# Designing a minibinder for a KTSC domain-containing protein

The target is a KTSC domain-containing protein from Bradyrhizobium.

Target sequence: MSHAQMSQAYVIEVSDRTAGIVVSDNRGFCFFSSDRAFDGLDGGYFGSARAAERAVRALLQQRRPAS

Starting binder sequence: ELFKEKKVLLAEIPDERRYYKDEDGNNRTEAQIELSIYEGEDDDGNTVYLAEVKIIDAKTGDVLYEVALDPIKDEKLARKYLKLLYRVALRRVQ

This is the structural model for those sequences.
């Protein structure tokens, strides 16, 4: 029975800049922000790297909410 | 050949003792965080960099936890990502 935990990390980019990385574990993908614009998502869990990327992109669009 | 003999560009062990939390979060194991960047080549011969973090059992030297990124072509980005990998490891220790 293996005791070592190995996880894969993925880079999340928006508009040619790095927003952060996601790290997979047993609960999903955890986002680690490298840019202050995305700190609100830091530590959040997503179902995939693609889901984290969509959340990052949506956050940028929500910087100026309709009201 | 070059793929098989990765070159170590950076290996750093912070000078702080840590305690690794097991899968259940109930037990603590004395551990050290190791940060590494390796230089190698992809299938096309382009220079690539492998950033990774390990949590190592201080008594046995066993790897308790490891996170690595896919190969990256930009060394400055690999160094930036290593800082993020350190934060990942910090969530697994106390």
């Amino acid at each position: 029975m293996s005791h070592a935990q190995m996880s894969q990390a993925y880079v999340i980019e928006v508009s040619d800049r790095t927003a952060g990385i996601v790290v997979s574990d047993n609960r999903g993908f955890c986002f680690f922000s490298s840019d202050r614009a995305f700190d609100g998502l830091d530590g959040g869990y997503f179902g995939s790297a693609r889901a984290a990327e969509r959340a990052v992109r949506a956050l940028l669009q929500q910087r100026r909410p309709a009201s | 050949e070059l793929f098989k003999e990765k070159k170590v560009l950076l290996a750093e062990i912070p000078d702080e003792r840590r305690y690794y939390k097991d899968e259940d979060g109930n037990n603590r194991t004395e551990a050290q965080i190791e940060l590494s960047i390796y230089e190698g080549e992809d299938d096309d011969g382009n220079t690539v960099y492998l950033a990774e973090v390990k949590i190592i059992d201080a008594k046995t030297g066993d790897v308790l936890y490891e996170v690595a990124l896919d190969p990256i072509k930009d060394e400055k980005l690999a160094r930036k990502y290593l800082k993020l990998l350190y934060r990942v490891a910090l969530r697994r220790v106390q």

All structures and changes in binding described here are computed predictions, not measurements.

## The binder's helix and fifth strand

With L69M, R87M and R91I, the binder likely ranks below its parent, the starting design. On the strand, Met69 extends its reach from target Ala9 to Tyr10, Val11 and Ile21. On the helix, Ile91 keeps touching target Phe32, but Met87 gives up arginine's salt bridge to target Asp42 and hydrogen bond to the Ser33 backbone. These polar losses may outweigh the added packing.

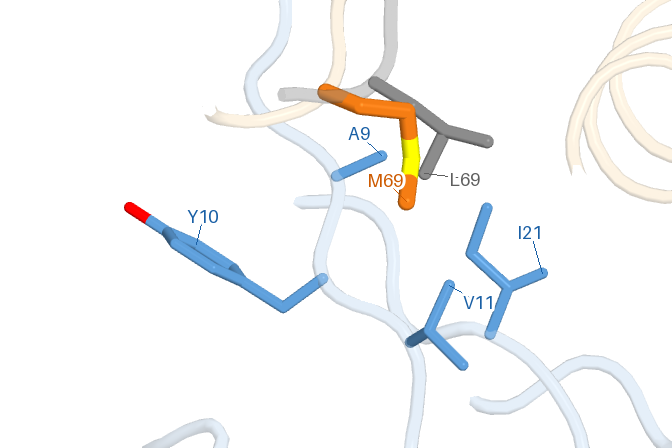
L69M beside target Ala9, Tyr10, Val11 and Ile21, with the old side chain gray, the new one orange and target residues blue. These views use one predicted model apiece and draw its polar contacts as dashes; a bond that most other predictions lack is treated as absent in the text.

Versus the parent, the K80L/V88L variant is probably the weaker binder. Position 80 goes from marginal contact to nothing steady. Where Val88 touches target Val23 and Phe32, leucine reaches only Phe32. Binder Arg87 also loses both polar links, although Arg91 picks up target Asp42, suggesting a less favorable seating of the helix.

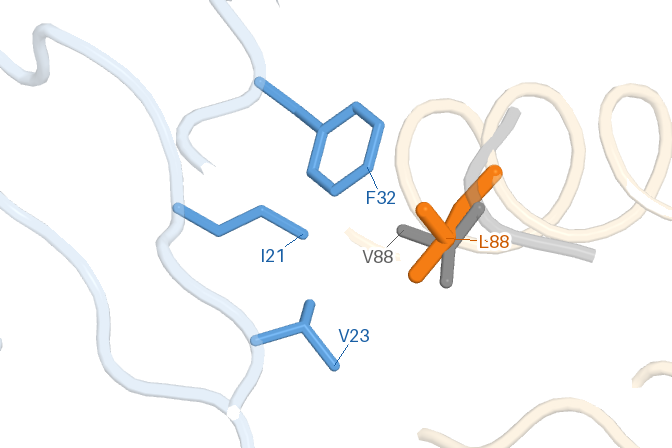
V88L with target Ile21, Val23 and Phe32.

When it comes to E66D, Y81R and R92Y, predicted binding stays about where it was. The pose shifts, and the binder's strand loses its backbone bonds to target Gln5. Arg81 trades target Thr18 for a salt bridge with Glu13, while Tyr92 leaves target Gln5 for Phe32. Gains and losses appear to cancel.

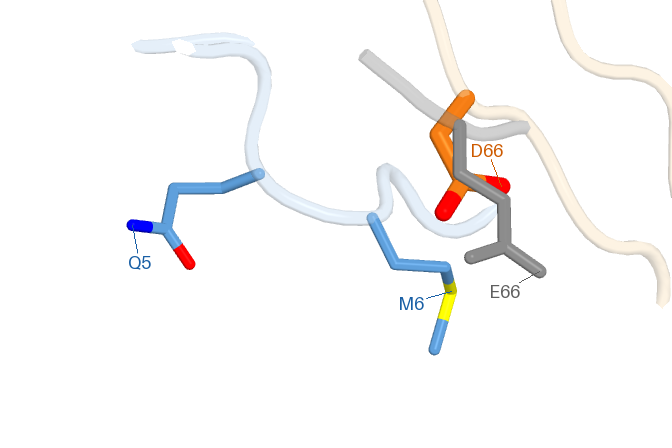
E66D with target Gln5 and Met6.

With Y65F, K80Q and R92Y, the binder likely ranks alongside the parent. Phe65 still rests against target Gln5, so that contact needs no hydroxyl. Gln80 finds no steady partner, and Tyr92 hydrogen-bonds to target Asp25 instead of Gln5.

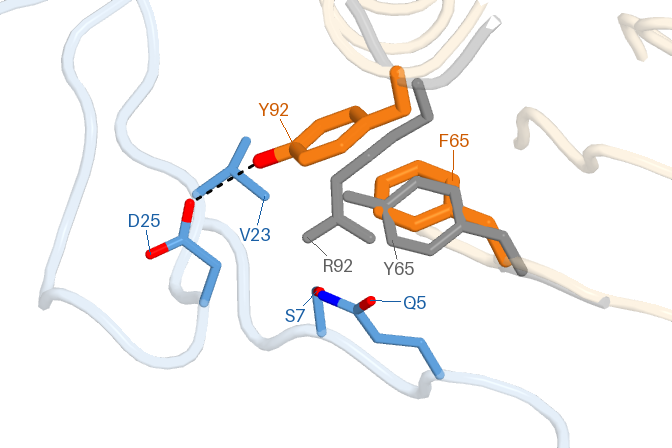
Y65F and R92Y with target Gln5, Ser7, Val23 and Asp25.

Versus the parent, the L69N/L84F variant is probably the weaker binder. It yields no reliable pose. The original leucines cover target Ala9 and the Gly20/Ile21/Ser34 patch, respectively. A polar amide may suit the first site poorly, or a rigid ring may crowd the second.

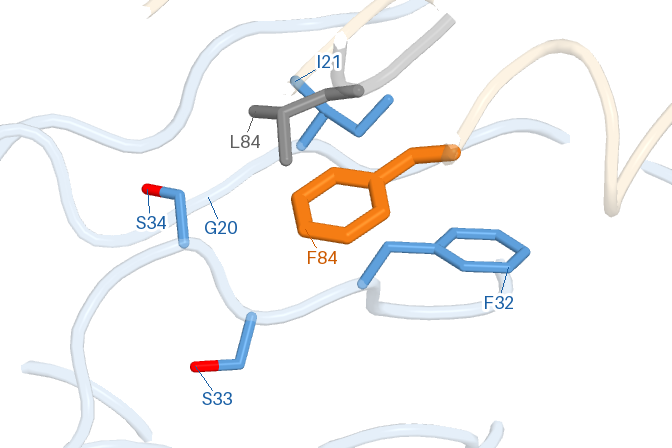
L84F with target Gly20, Ile21, Phe32, Ser33 and Ser34.

For L64F and R87K, predicted binding is essentially unchanged. Phe64 keeps the bond to target Gln5, which runs through the backbone. Lys87 retains the hydrogen bond to target Ser33, and binder Arg91 takes over the Asp42 salt bridge, plausibly compensating.

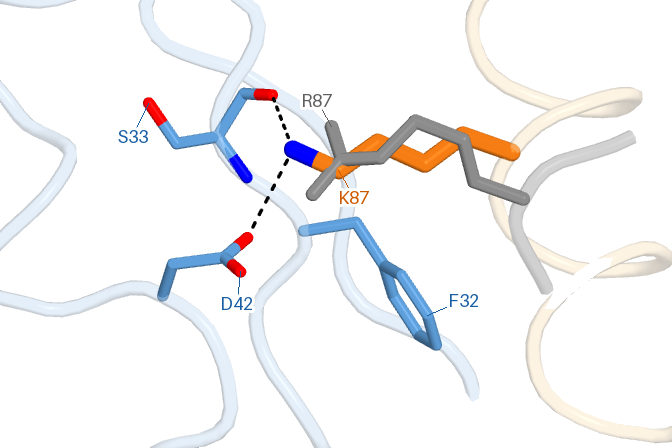
R87K with target Phe32, Ser33 and Asp42.

With D62E and V88A, the binder likely ranks above the parent, and this variant becomes the new parent. Loop position 62 has no steady contact before or after. Ala88 still touches target Val23 and Phe32. Binder Leu85 gains target Ile21 and Arg91 bonds to target Tyr45, while Arg92 releases target Gln5. The helix may settle better, though neither mutation is tested alone.

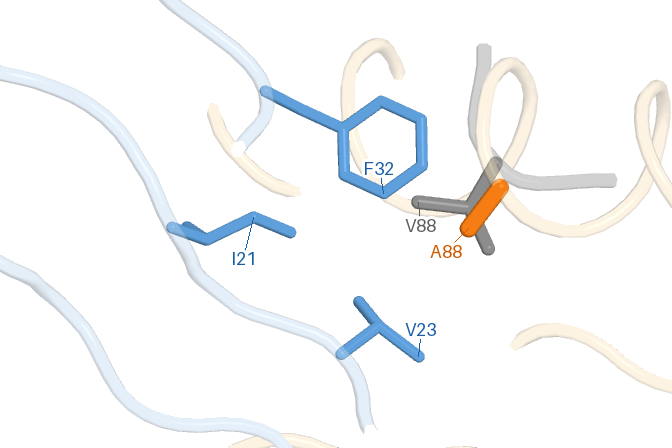
V88A with target Ile21, Val23 and Phe32.

## The central leucines and the periphery

Versus this parent, the E23P/L69G/L84F variant is probably a far weaker binder. No dependable pose emerges. Loop residue Glu23 only grazes target Asn26, but Leu69 now covers target Ala9, Tyr10, Val11 and Ile21, packing that glycine cannot supply. Phe84 again replaces a well-embedded leucine and may share the blame.

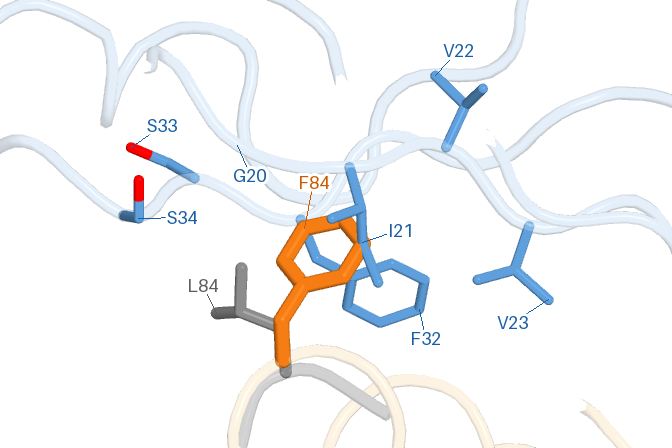
L84F, with the variant laid onto the parent's pose, beside target Gly20, Ile21, Val22, Val23, Phe32, Ser33 and Ser34.

When it comes to E1N, E16D and L50Q, predicted binding holds level. These two loop positions and one on the fourth strand have no steady target contact in either design.

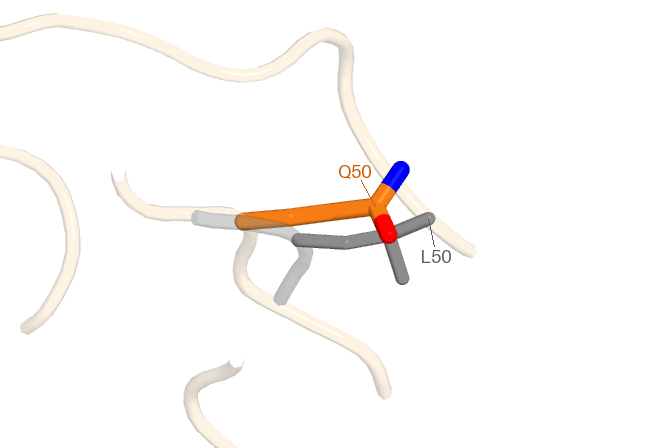
L50Q, with no target residue close enough to be drawn.

With E66M, V67S and L69I, the binder likely ranks alongside the parent. Ile69 preserves leucine's contacts, as suits a similar aliphatic side chain. Ser67 loses target Val23 but hydrogen-bonds to the Ser7 backbone, while Met66 adds a backbone bond to target Gln5 and contact with Met6.

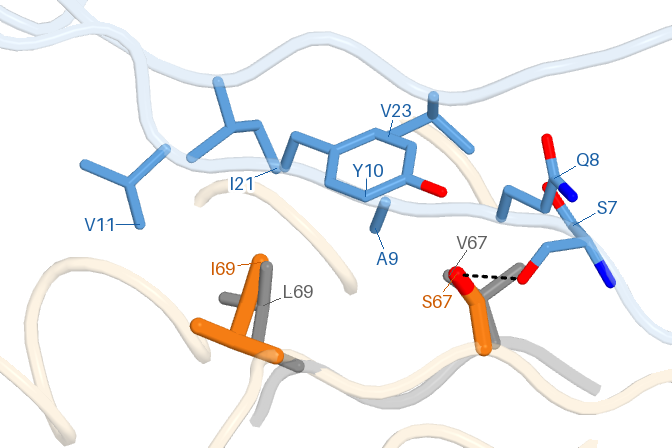
L69I and V67S with target Ser7, Gln8, Ala9, Tyr10, Val11, Ile21 and Val23.

Versus the parent, the L69F/L85I variant is probably the weaker binder. Phe69 meets the same target residues as leucine, and binder Ala68 even gains backbone bonds to the target. On the helix, however, Ile85 only brushes target Ile21, where leucine sits firmly. Shape may matter here, but the contacts give no clear explanation.

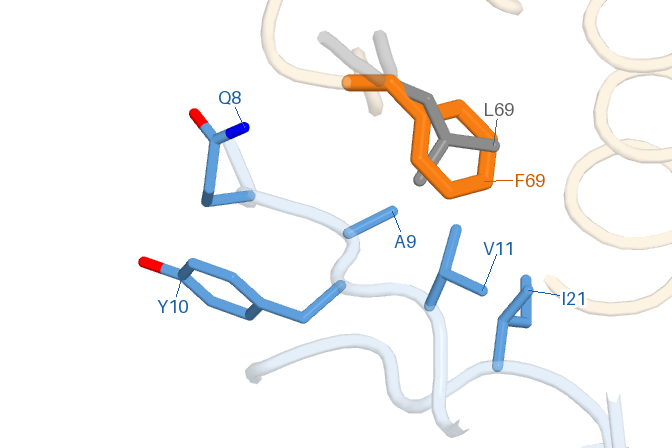
L69F with target Gln8, Ala9, Tyr10, Val11 and Ile21.

## The helix face and the strand beside it

For L64Y, R87W and R91V, predicted binding gets much worse. Position 64 remains marginal. Trp87 loses all of arginine's contacts, and Val91 keeps target Phe32 but loses Cys30 and Tyr45. Neither can pair with target Asp42, which probably costs more than is gained by removing a like charge near target Arg27.

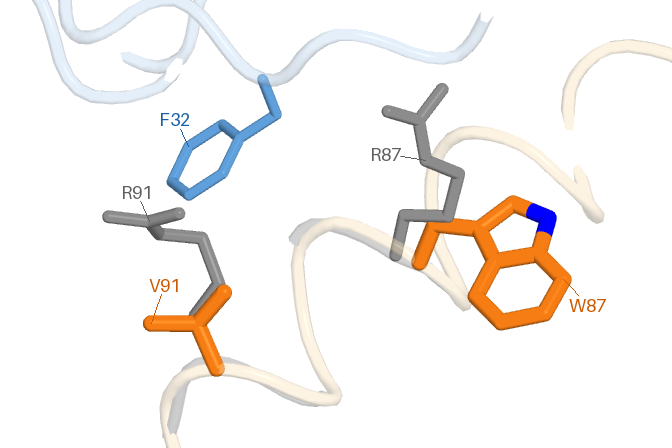
R91V and R87W near target Phe32, with the parent binder laid onto the new pose.

With E23S and L69Y, the binder likely ranks far below the parent. Its pose is unresolved. Since Glu23 has so little contact in the parent, the likelier cause is Tyr69, which brings a large ring and a hydroxyl to the largely nonpolar patch around target Val11 and Ile21.

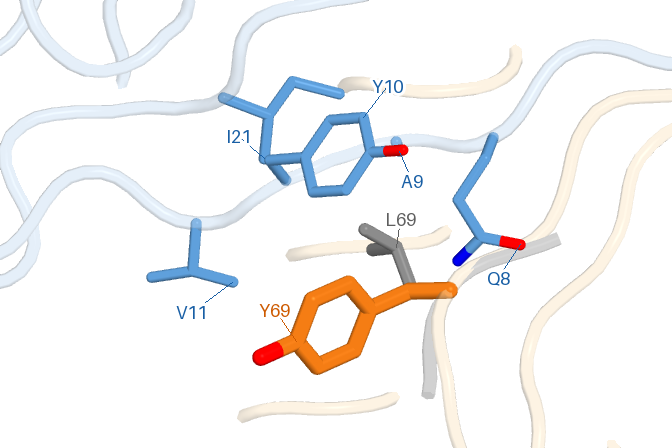
L69Y with target Gln8, Ala9, Tyr10, Val11 and Ile21.

Versus the parent, the Y81L/A88W variant is probably an equally good binder. Leu81 keeps target Val11 and Thr18 and adds Ile21. Trp88 contacts target Val23 and Phe32, as alanine does. Position 88 can evidently accommodate bulk in this combination, so size alone does not explain its behavior.

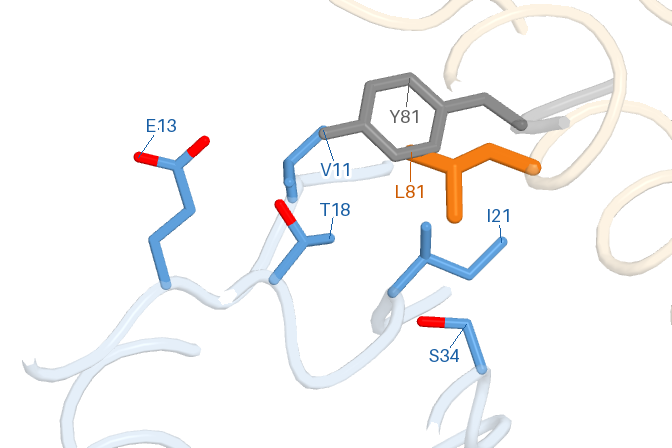
Y81L with target Val11, Glu13, Thr18, Ile21 and Ser34.

When it comes to L64W, L85M and R87Q, predicted binding falls sharply. Trp64 forms a backbone bond with target Gln5, but Met85 moves from target Ile21 to Ala9, and neutral Gln87 loses target Phe32, Ser33 and Asp42. Binder Arg91 also releases target Tyr45. New backbone bonds from binder Ala68 apparently cannot offset a loosened helix.

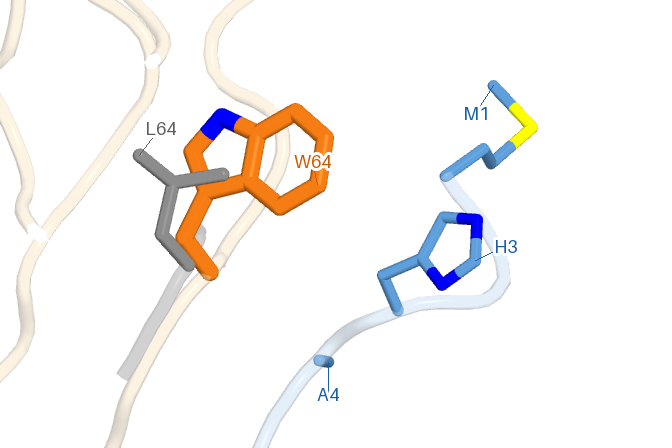
L64W with target Met1, His3 and Ala4.

With E34K, V67A and K80I, the binder likely ranks above the parent, and all three mutations are carried forward. Position 34, on the third strand, has no steady target contact. Ala67 touches target Ser7 and Val23 more lightly than valine, and Ile80 only skims target Ser34, where lysine makes firmer contact. Binder Leu84 gains target Ser33, but the contacts do little to explain the improvement.

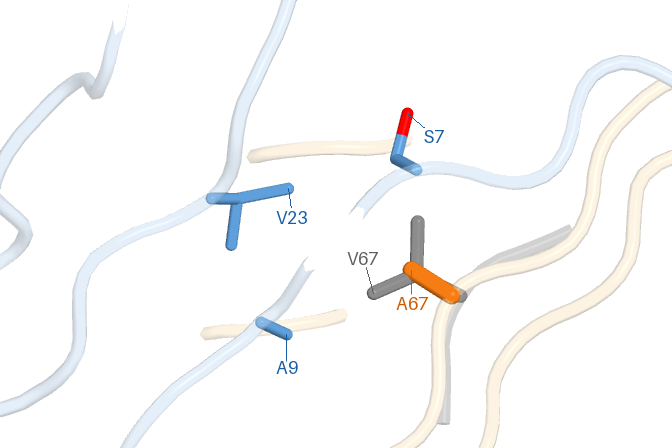
V67A with target Ser7, Ala9 and Val23.

## The core and its edges

Versus the new parent, the L64A/Y81R/L84I variant is probably a much weaker binder. It cannot be placed with confidence. Position 64 bonds through its backbone, and Arg81 is tolerated in an earlier variant. Suspicion therefore falls on Ile84, whose branching close to the backbone may fit poorly where leucine spans target Gly20, Ile21 and Phe32 through Ser34.

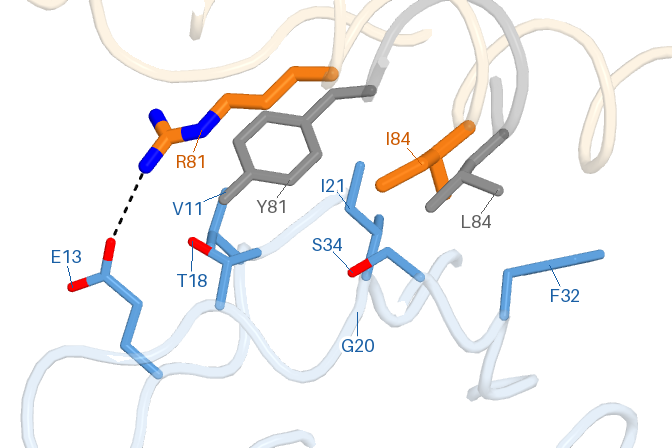
L84I and Y81R with target Val11, Glu13, Thr18, Gly20, Ile21, Phe32 and Ser34.

For L64E, L69D and R87E, predicted binding drops steeply. Again there is no trustworthy pose. In the parent's arrangement, Asp69 would bury a charge against target Val11 and Ile21, and Glu87 would repel target Asp42. Either could be damaging, and the effect of Glu64 cannot be separated.

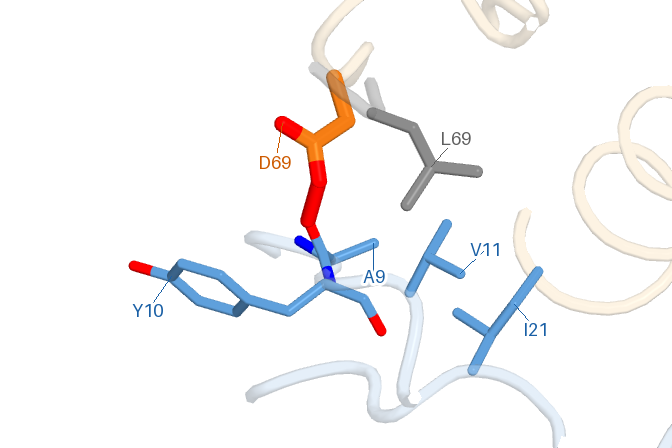
L69D with target Ala9, Tyr10, Val11 and Ile21.

With K4R and R92K, the binder likely ranks alongside the parent, which is retained. Loop position 4 makes no steady contact. Lys92 gains a hydrogen bond to target Gln5 as binder Glu23 loses its own, an apparently even exchange.

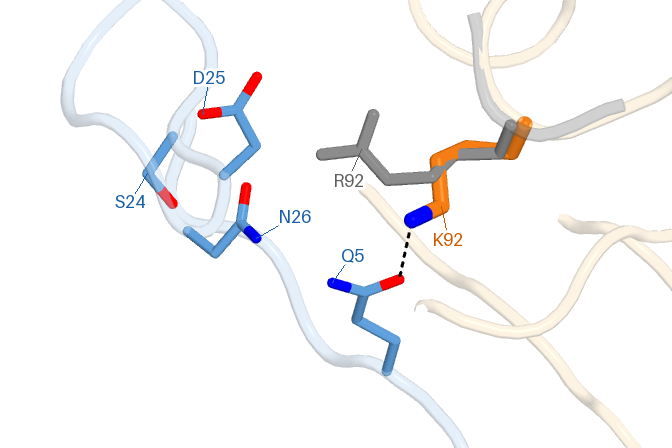
R92K with target Gln5, Ser24, Asp25 and Asn26.

## What the target wants from a binder

The best design carries E34K, D62E, V67A, K80I and V88A. It is predicted to bind far better than the starting design, with a confidently modelled interface.

Final binder sequence: ELFKEKKVLLAEIPDERRYYKDEDGNNRTEAQIKLSIYEGEDDDGNTVYLAEVKIIDAKTGEVLYEAALDPIKDEKLARIYLKLLYRAALRRVQ

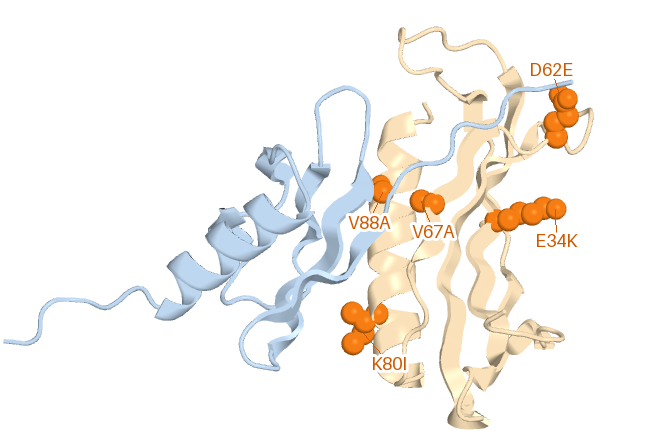
The final complex, with the target pale blue, the binder pale orange and side chains that differ from the start as orange spheres.

The predictions favor a binder strand that pairs with the backbone of target Gln5 and Ser7 through positions 64 and 66, where side chains can vary. Beside it lies a nonpolar core: leucine or isoleucine at binder position 69 against target Ala9, Tyr10, Val11 and Ile21, Leu84 over target Gly20, Ile21 and Phe32 through Ser34, and Leu85 against target Ile21. Tyrosine or leucine at 81 covers target Val11 and Thr18. Alanines at 67 and 88 belong to the improved variants, though neither is shown to be essential.

The predictions also favor a positive side chain at binder position 87, near target Asp42, supported by Arg91 against target Phe32 and Tyr45. They argue against a neutral or acidic residue at 87, against glycine or a polar, charged or aromatic residue at 69, and against phenylalanine or isoleucine at 84. Because every variant combines mutations, these preferences are inferred from patterns across the variants.